# Meeting a basic, aromatic groove: a minibinder against a putative 3-methyladenine DNA glycosylase

The target is a bacterial protein annotated as a putative 3-methyladenine DNA glycosylase, a family of enzymes that remove damaged bases from DNA. Its binding site poses a mixed chemical problem. Arginines and lysines crowd the surface and call for negative charge, but between them runs a strand rich in tyrosine, phenylalanine and methionine, which calls for apolar and aromatic cover. A 90-residue binder has to satisfy both at once.

Everything here is computed, not measured: a structure prediction model supplies the poses, and its interface score for each variant is the basis for every change in binding.

Target sequence: MSRDQPRPLSRRFFATDPETLARKLLGCTLARTLPDGSRLAGTIVETEAYLGVRDTSSHTYGGRRTERVASMWARPGTLYVYFTYGMHFCMNISAGSEGVPVAVLLRAIEPTEGLDLLRAHRTGPKPRKKPLTDRDLCSGPARLCQALAIGRPHDGLDLTAGPVPELGALVIERRKTSPIADDQIAVGPRVGLSGNDEWTHAPLRFAIAGSPYTSRPRLKTGLGDGV

Starting binder sequence: MKKYKARIGELDNGKLKTKEAEFETPDELMKIFVKFLTKYMDEDDLEDFLENFPGMTLEQIIEKLNDNNKKYLGDDPKKAEDYIQIKELK

This is the structural model for those sequences.
């Protein structure tokens, strides 16, 4: 790989607690290589941490270990893809270490490469009444999977590895800019949890403050709301 | 006029719980989605949702949702998370 190509992050990057990983992923490039070699990419702007066996809002709460959640238990940097409510996929990155079922949900990116194809994936074969804006392409976990053509077959992909036949690749690339400073990270509750305990309201959603590419409801930016 | 019941499963405090709601129209189904699926959908996504089913009747939407749940549920629907299942009421 030449000096000028963005480098995929190694497994060591993902081998940390999920809150740290969720913050570190902000500002990194999420890069999708389709099976035909086409590249789609964007800057990660919103993440959520899931703390595994103690987190009542996690799929692995209480040590739940089924075939469906197997990727959360895998070595860090493994993609966990799940299906939701009849039509959508969401994707997570395993964190910690093998046998420790913690993960980070990717919620949104700011698209930077392949926007026409991202739009085509989001639009489908029929015309839309409202045209999609660039902000609408990847501003939610289901939107993101649809835009990147990620679904059930991609469950278990290794984010540190190159393309797999018929599936392509998904990697996180080394950031070209400084890490996002803590005072530029908005924090709040995870979206759409239906419980009524401390985990339901835990401050485990992270976003680049002020980014217009995050999902709704948007996190408040604290002092720097860009007035 | 046909009436439907949606059963929605999700994890709540570490337990799989089901919720039920009845509906007769696409707008009522959309309200069910907004009420129960806010992790994945907001009001802007509701508009996107309708555009994912252009020209479909309510029956066609229901069939697609049920087929997708069947296709993508893991090895046991009773252990599935985040499902929706819709049946016609007689």
């Amino acid at each position: 790989m030449s000096r000028d190509q963005p480098r995929p992050l190694s497994r060591r990057f993902f081998a940390t607690d999920p809150e740290t990983l969720a913050r570190k992923l902000l500002g990194c490039t999420l890069a999708r290589t389709l099976p035909d070699g086409s590249r789609l990419a964007g800057t990660i702007v919103e993440t959520e941490a899931y703390l595994g066996v103690r987190d009542t809002s996690s799929h692995t709460y209480g040590g739940r270990r089924t075939e469906r959640v197997a990727s959360m238990w895998a070595r860090p940097g493994t993609l966990y893809v799940y299906f939701t409510y009849g039509m959508h996929f969401c994707m997570n990155i395993s964190a910690g270490s093998e046998g420790v079922p913690v993960a980070v949900l990717l919620r949104a990116i700011e698209p930077t490469e392949g926007l026409d194809l991202l739009r085509a994936h989001r639009t489908g074969p029929k015309p839309r009444k409202k045209p999609l804006t660039d902000r609408d392409l990847c501003s939610g976990p289901a939107r993101l999977c649809q835009a990147l053509a990620i679904g059930r077959p991609h469950d278990g992909l290794d984010l540190t590895a190159g393309p797999v036949p018929e599936l392509g690749a998904l990697v996180i690339e080394r950031r070209k800019t400084s890490p996002i400073a803590d005072d530029q990270i908005a924090v709040g509750p995870r979206v759409g949890l239906s419980g009524n305990d401390e985990w339901t309201h835990a401050p485990l959603r992270f976003a680049i403050a002020g980014s217009p590419y995050t999902s709704r409801p948007r996190l408040k930016t604290g002092l720097g709301d860009g007035v | 006029m046909k009436k439907y019941k949606a059963r929605i499963g999700e994890l709540d405090n570490g337990k799989l719980k089901t919720k039920e709601a009845e509906f007769e129209t696409p707008d009522e189904l959309m309200k069910i989605f907004v009420k129960f699926l806010t992790k994945y959908m907001d009001e802007d996504d509701l508009e996107d949702f309708l555009e994912n089913f252009p020209g479909m009747t309510l029956e066609q939407i229901i069939e697609k949702l049920n087929d997708n749940n069947k296709k993508y549920l893991g090895d046991d629907p009773k252990k599935a998370e985040d499902y929706i299942q819709i049946k016609e009421l007689k």

## The starting interface

In the starting model, the binder's helix 2 supplies most of the acid. D44 forms a salt bridge with the target's R216, D45 with R143, D48 with R122, R128 and R143, and E51 with R128. The target's Y85 is the apolar centerpiece, covered by the binder's I8, L37, Y40 and I84. Helix 3 lies along the same strand, with L65 against G86 and Y72 against F83, F89 and R152. This design is the current lead against which the first change is judged.

## Strand 1, helix 3 and the entry to helix 2

For I8F + N68F, the predicted effect on binding is unfavorable, so the current lead stays. In the lead, I8 on strand 1 rests against the target's Y85. N68 on helix 3 sits against F83 and G86, and its side chain hydrogen-bonds to the backbone of G86. The new model is too uncertain to read contacts for either phenylalanine. Phenylalanine cannot make N68's side-chain hydrogen bond, which may be part of the cost, but the two mutations are not separated.

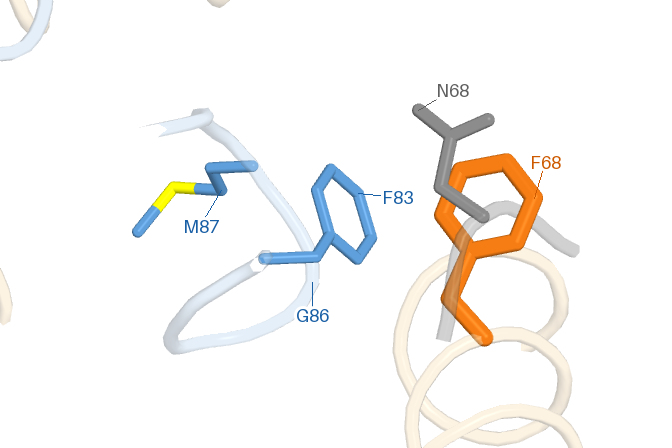
Close-up of N68F, with the old side chain in gray, the new one in orange, and the target's F83, G86 and M87 in blue. Each close-up shows one of several predicted models, with close polar atoms joined by dashes; the discussion ignores those that don't recur across predictions.

The D42V + D45E variant is a keeper, predicted to bind the target far better, and it becomes the current lead. D42, in the loop before helix 2, only comes near the target's R143 and R216, while V42 settles against R216 and P217. At the start of helix 2, D45 has a salt bridge with R143; E45 has one with R107 instead. Nearby, Y40 gains contact with S194 and M41 with Y85, though E10 and D12 each lose a hydrogen bond. Valine plausibly suits the apolar P217, while glutamate keeps a negative charge among arginines. The design does not say which mutation matters more.

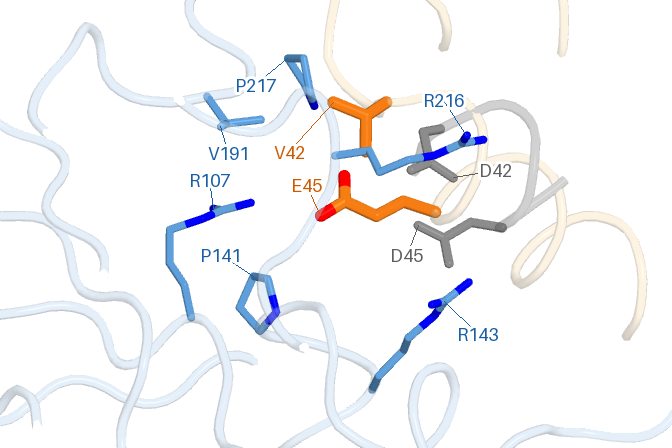
Close-up of D42V and D45E, with the target's R107, P141, R143, V191, R216 and P217.

## Helix 1 and the acidic start of helix 2

What K39W + Y83V does to binding, by prediction, is weaken it severely, and the pair is not carried forward. K39 on helix 1 has only loose contact with the target's G192. W39 reaches the neighborhood of Y85, R107, P141, V191 and G192 without settling firmly on any of them. On strand 3, both Y83 and V83 merely skirt Y85. The whole binder moves, and Y40 leaves S194, M41 leaves Y85 and V42 leaves P217. Tryptophan's bulk is a plausible cause, but Y83V came with it and may contribute.

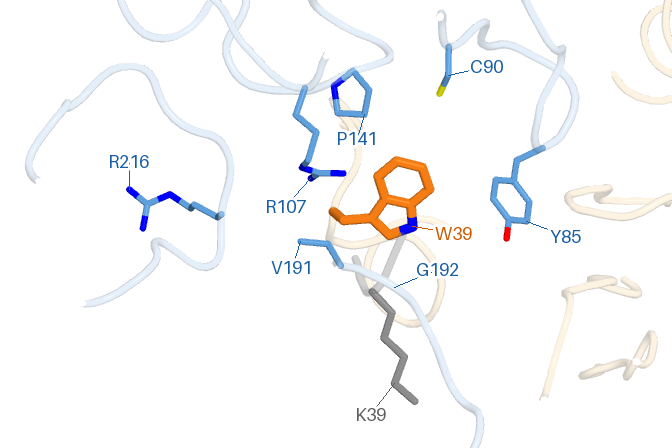
Close-up of K39W, the old binder laid onto the new pose, with the target's Y85, C90, R107, P141, V191, G192 and R216.

With L37F, the binder is predicted to hold the target less firmly, and the current lead stands. L37 on helix 1 lies against the target's Y85, and so does F37, so the local contact survives. The rest of the binder shifts around it: Y40 gives up S194 for Y82, V42 loses P217 and K64 loses M87, while M41 picks up H88. The larger phenylalanine ring probably asks for more room than leucine did.

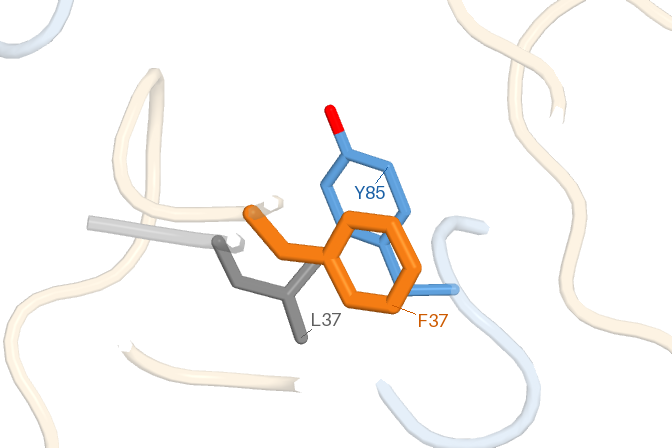
Close-up of L37F, the old binder laid onto the new pose, with the target's Y85.

The predicted effect of D44A on binding is unfavorable, and the mutation is dropped. D44, near the start of helix 2, has a salt bridge with the target's R216 and also rests against R143. A44 keeps only a loose approach to R143. The binder also shifts, losing Y40's contact with S194, M41's with Y85 and V42's with P217. The likely reason is simple: alanine has no charge to offer an arginine.

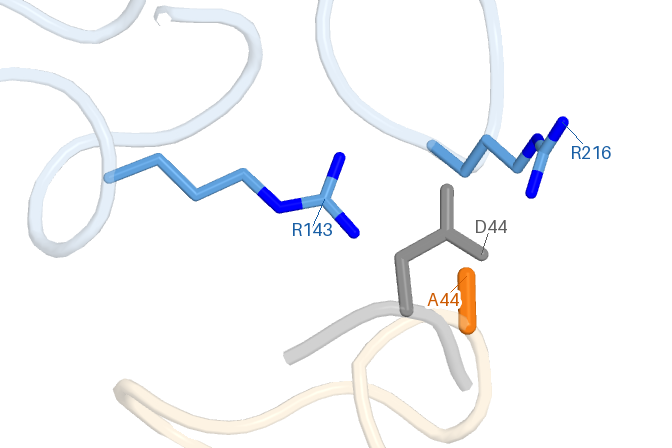
Close-up of D44A, with the target's R143 and R216.

## Strand 1, the loop after it and the loop before strand 3

The L11S variant brings no gain and no loss in predicted binding, so the current lead is kept. L11 on strand 1 lies loosely near the target's H59, and S11 lies just as loosely near S194. Elsewhere, D82 trades a hydrogen bond with T84 for one with Y85. Since neither side chain at position 11 is firmly engaged in these models, little seems to be at stake.

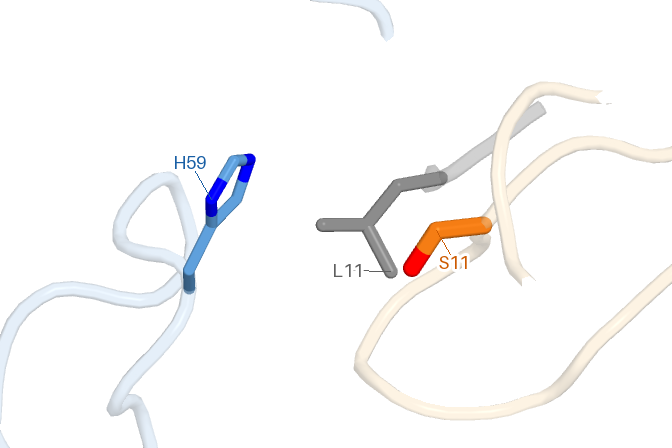
Close-up of L11S, with the target's H59.

What N13W does to binding is weaken it, and the predicted loss is large; the lead does not change. N13, in the loop after strand 1, hovers near the target's T56, G195, N196, D197 and T200. W13 makes a firmer contact with D197, so the listed contacts do not explain the result. One possibility is that a bulky, largely apolar ring is a poor partner for an aspartate.

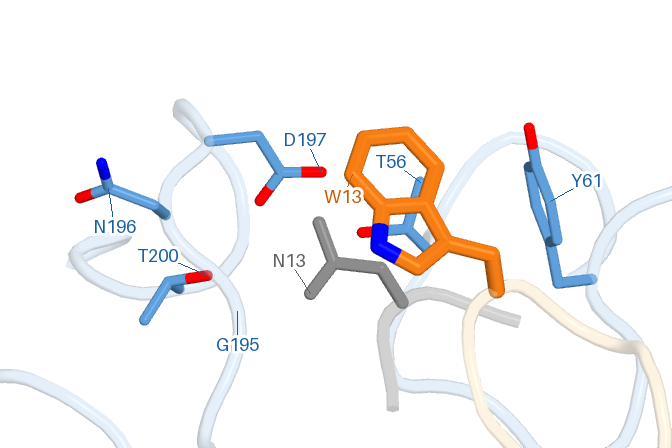
Close-up of N13W, with the target's T56, Y61, G195, N196, D197 and T200.

With K79E, the binder is predicted to hold the target more firmly, and this design becomes the current lead. K79, in the loop before strand 3, has no lasting contact with the target. At E79, the binder's backbone hydrogen-bonds to the target's R64 and R68. Nearby, E81 comes to rest against H59, and D82 gains a hydrogen bond to Y85. The new hydrogen bonds do not come from the glutamate side chain, but swapping a positive charge for a negative one beside two arginines should still help.

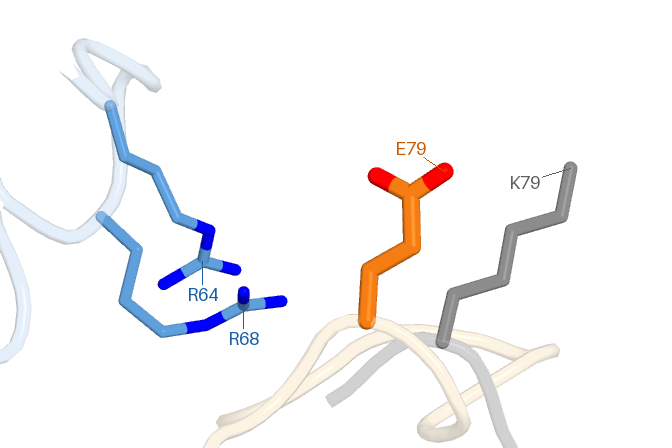
Close-up of K79E, with the target's R64 and R68.

## Helix 3 and helix 2 along the aromatic strand

For L65I, the predicted effect on binding is unfavorable, and L65 remains in the lead. On helix 3, L65 fits against the target's G86 and M87, whereas I65 keeps only a light touch on G86. Farther off, D48 gains a salt bridge with R128 as E51 loses its own, and D82 loses its hydrogen bond to T84. Both residues are apolar and equal in size, so the difference probably lies in side-chain shape.

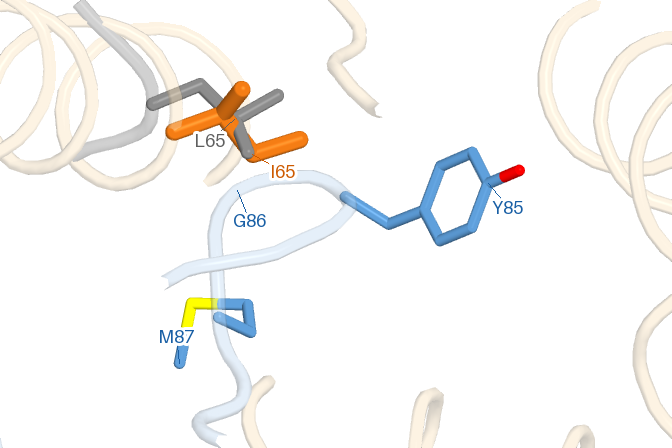
Close-up of L65I, with the target's Y85, G86 and M87.

The E45S + F49L variant is a drop, predicted to bind the target worse than the current lead. In this lead, E45 lies loosely near the target's R107 and P141, and S45 has no lasting contact. One face along helix 2, F49 covers both Y85 and M87, while L49 covers only M87. The binder shifts as well: Y40 loses S194, M41 loses Y85 and V42 loses P217, though E10 gains a hydrogen bond to S194. Losing a negative charge and losing an aromatic ring are both plausible causes, and this design cannot separate them.

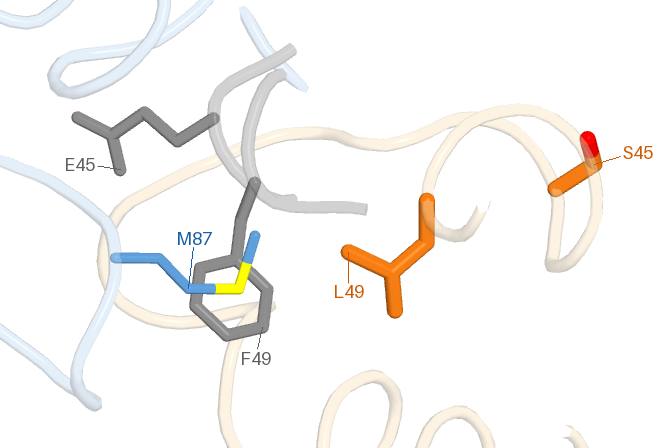
Close-up of F49L and E45S, the old binder laid onto the new pose, with the target's M87.

What N13E + K39N does to binding, by prediction, is leave it about as it is, so neither mutation is adopted. In the lead, N13 rests against the target's G195 and D197, and its side chain hydrogen-bonds to T200 and to the backbone of N196. E13 keeps the packing and hydrogen-bonds to the backbones of N196 and D197, but it also brings a like charge close to D197. On helix 1, K39 lies against S194, while N39 is only loosely near G192, L193 and S194. Gains and losses may cancel here, within either mutation or between the two.

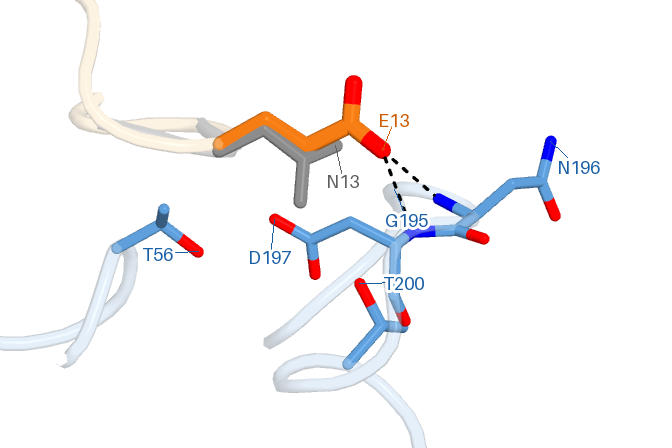
Close-up of N13E, with the target's T56, G195, N196, D197 and T200.

With E51L, the binder is predicted to hold the target far less firmly, and the current lead stays. E51 on helix 2 has a salt bridge with the target's R128. L51 lies against R122 and T123 instead, and the binder shifts, with Y40 leaving S194, M41 leaving Y85 and V42 leaving P217. Leucine cannot answer the positive charge of this patch, which is the likeliest source of the loss.

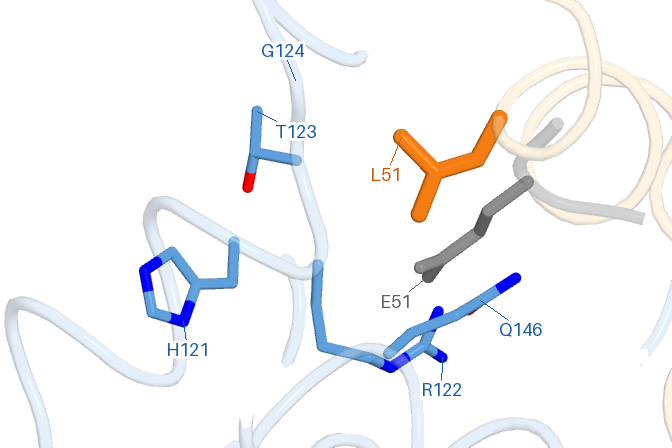
Close-up of E51L, the old binder laid onto the new pose, with the target's H121, R122, T123, G124 and Q146.

## Strand 3 and the loops around it

The predicted effect of D82W on binding is strongly unfavorable, and the mutation is not kept. D82 on strand 3 hydrogen-bonds to the target's T84 and Y85, rests against both, and pairs backbone to backbone with Y85. W82 keeps only the packing against Y85. Tryptophan adds aromatic surface, but it probably cannot make up for the lost polar contacts.

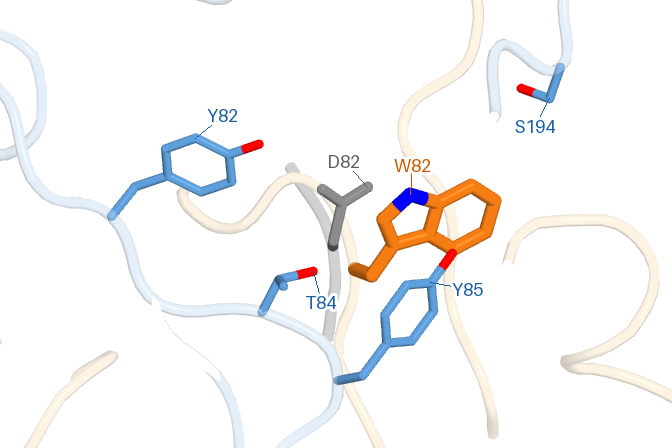
Close-up of D82W, with the target's Y82, T84, Y85 and S194.

The N13S + F49Y + L89I variant is a keeper, predicted to bind the target better, and it takes over as the current lead. S13 gives up the hydrogen bonds that N13 makes to T200 and the backbone of N196. In return, its backbone pairs with that of T56 and it rests against Y61. Y49 keeps F49's cover of Y85 and M87, and its side chain adds a hydrogen bond to the backbone of Y85. Position 89, in the terminal loop, has no lasting contact before or after. I8 also regains Y85, and E10 gains a hydrogen bond to S194. Tyrosine's mix of ring and hydroxyl suits this spot well, though the three mutations are not tested apart.

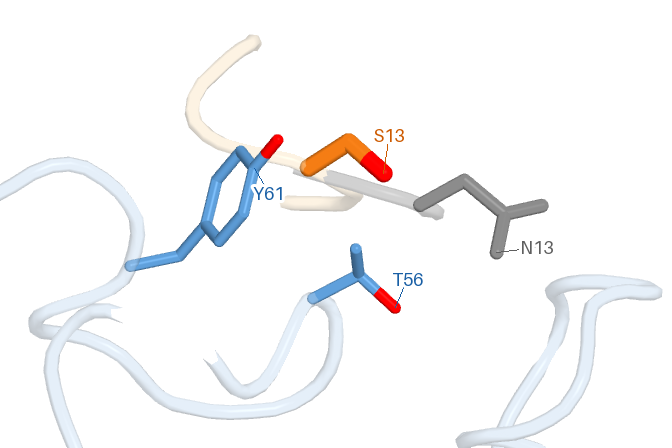
Close-up of N13S, the old binder laid onto the new pose, with the target's T56 and Y61.

What D12N + K39R + Y83F does to binding is weaken it, according to the prediction, and the lead is unchanged. D12 on strand 1 is loosely near the target's T56 and G195, and N12 is loosely near T56 and S194. K39 rests against S194, whereas R39 moves to Y85 and hydrogen-bonds to it through the binder's backbone. Y83 and F83 both only skirt Y85. As the binder shifts, Y40 loses Y85 and S194, and V42 loses P217. Removing an acid from a binder that faces so many arginines may hurt, but the three mutations cannot be told apart.

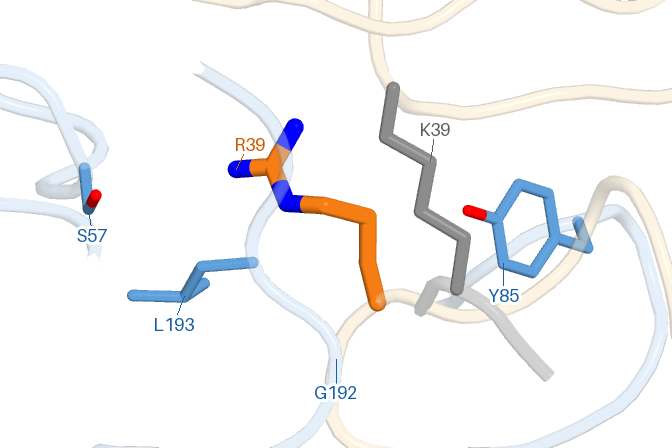
Close-up of K39R, the old binder laid onto the new pose, with the target's S57, Y85, G192 and L193.

With V42D + D76N + D82E, the binder is predicted to hold the target about as firmly as before, and the current lead stays. V42 rests against the target's V191 and P217, while D42 turns to R216. The backbone at D76 hydrogen-bonds to R68, and N76 only comes near it. E82 keeps D82's packing against T84 and Y85 and its backbone pairing with Y85. Around them, E10 loses its hydrogen bond to S194 while S13 gains one to D197. The exchanges seem to balance, and at position 82 one acid replaces another.

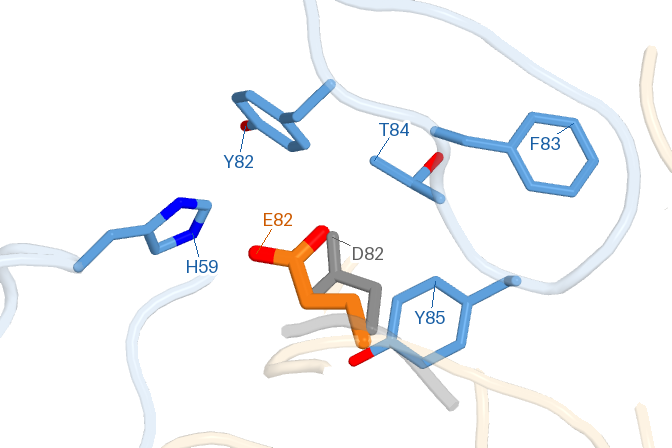
Close-up of D82E, with the target's H59, Y82, F83, T84 and Y85.

## The best design

The best design overall is the one that arrived with N13S + F49Y + L89I. It also carries D42V, D45E and K79E, and it is predicted to bind far better than the starting design.

Best binder sequence: MKKYKARIGELDSGKLKTKEAEFETPDELMKIFVKFLTKYMVEDELEDYLENFPGMTLEQIIEKLNDNNKKYLGDDPKEAEDYIQIKEIK

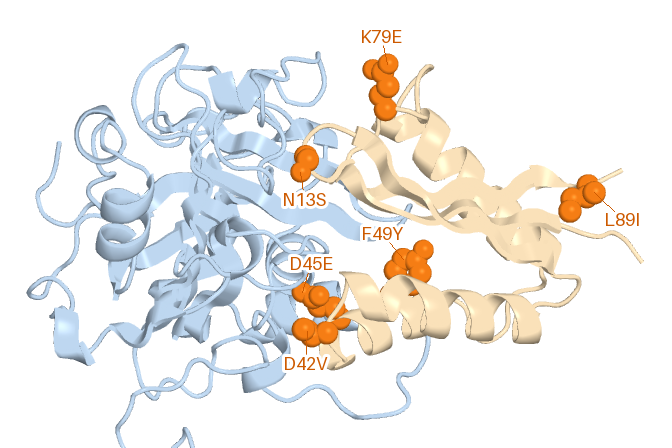
The whole final complex, with the target in pale blue, the binder in pale orange, and the side chains that differ from the start as orange spheres.

## What this target wants from a binder

The predictions favor acids facing the arginines. The clearest cases are D44 opposite R216 and E51 opposite R128, where single changes to apolar residues are costly. Glutamate at 79, near R64 and R68, is favored over lysine. Glutamate at 45 belongs to a favorable pair and serine to an unfavorable one, so its own share is uncertain. D48, with modelled salt bridges to R128 and R143, was never varied.

Around Y85 and M87, the predictions favor a close apolar fit. Leucine is preferred to phenylalanine at 37 and to isoleucine at 65, so neither extra bulk nor a change of shape comes free. At 49, tyrosine appears in a favorable group and leucine in an unfavorable one, which hints at a role for an aromatic ring that can also hydrogen-bond.

Some positions are more forgiving. Position 11 accepts leucine or serine. At 42, valine arrives in a favorable pair, yet a return to aspartate within a later group costs nothing overall, so the valine may not be essential. At 82, aspartate does well and glutamate is tolerated in a group, but tryptophan is strongly disfavored. At 13, serine appears in a favorable group and glutamate in a neutral one, while tryptophan alone is very costly. At 39, tryptophan and arginine both appear only in unfavorable groups, which is a reason for caution, not a verdict.

In short, the predictions favor keeping the acids on the basic rim, fitting the Y85 and M87 surface snugly, and avoiding tryptophan at the edges. Whether any of these designs binds in reality remains unknown.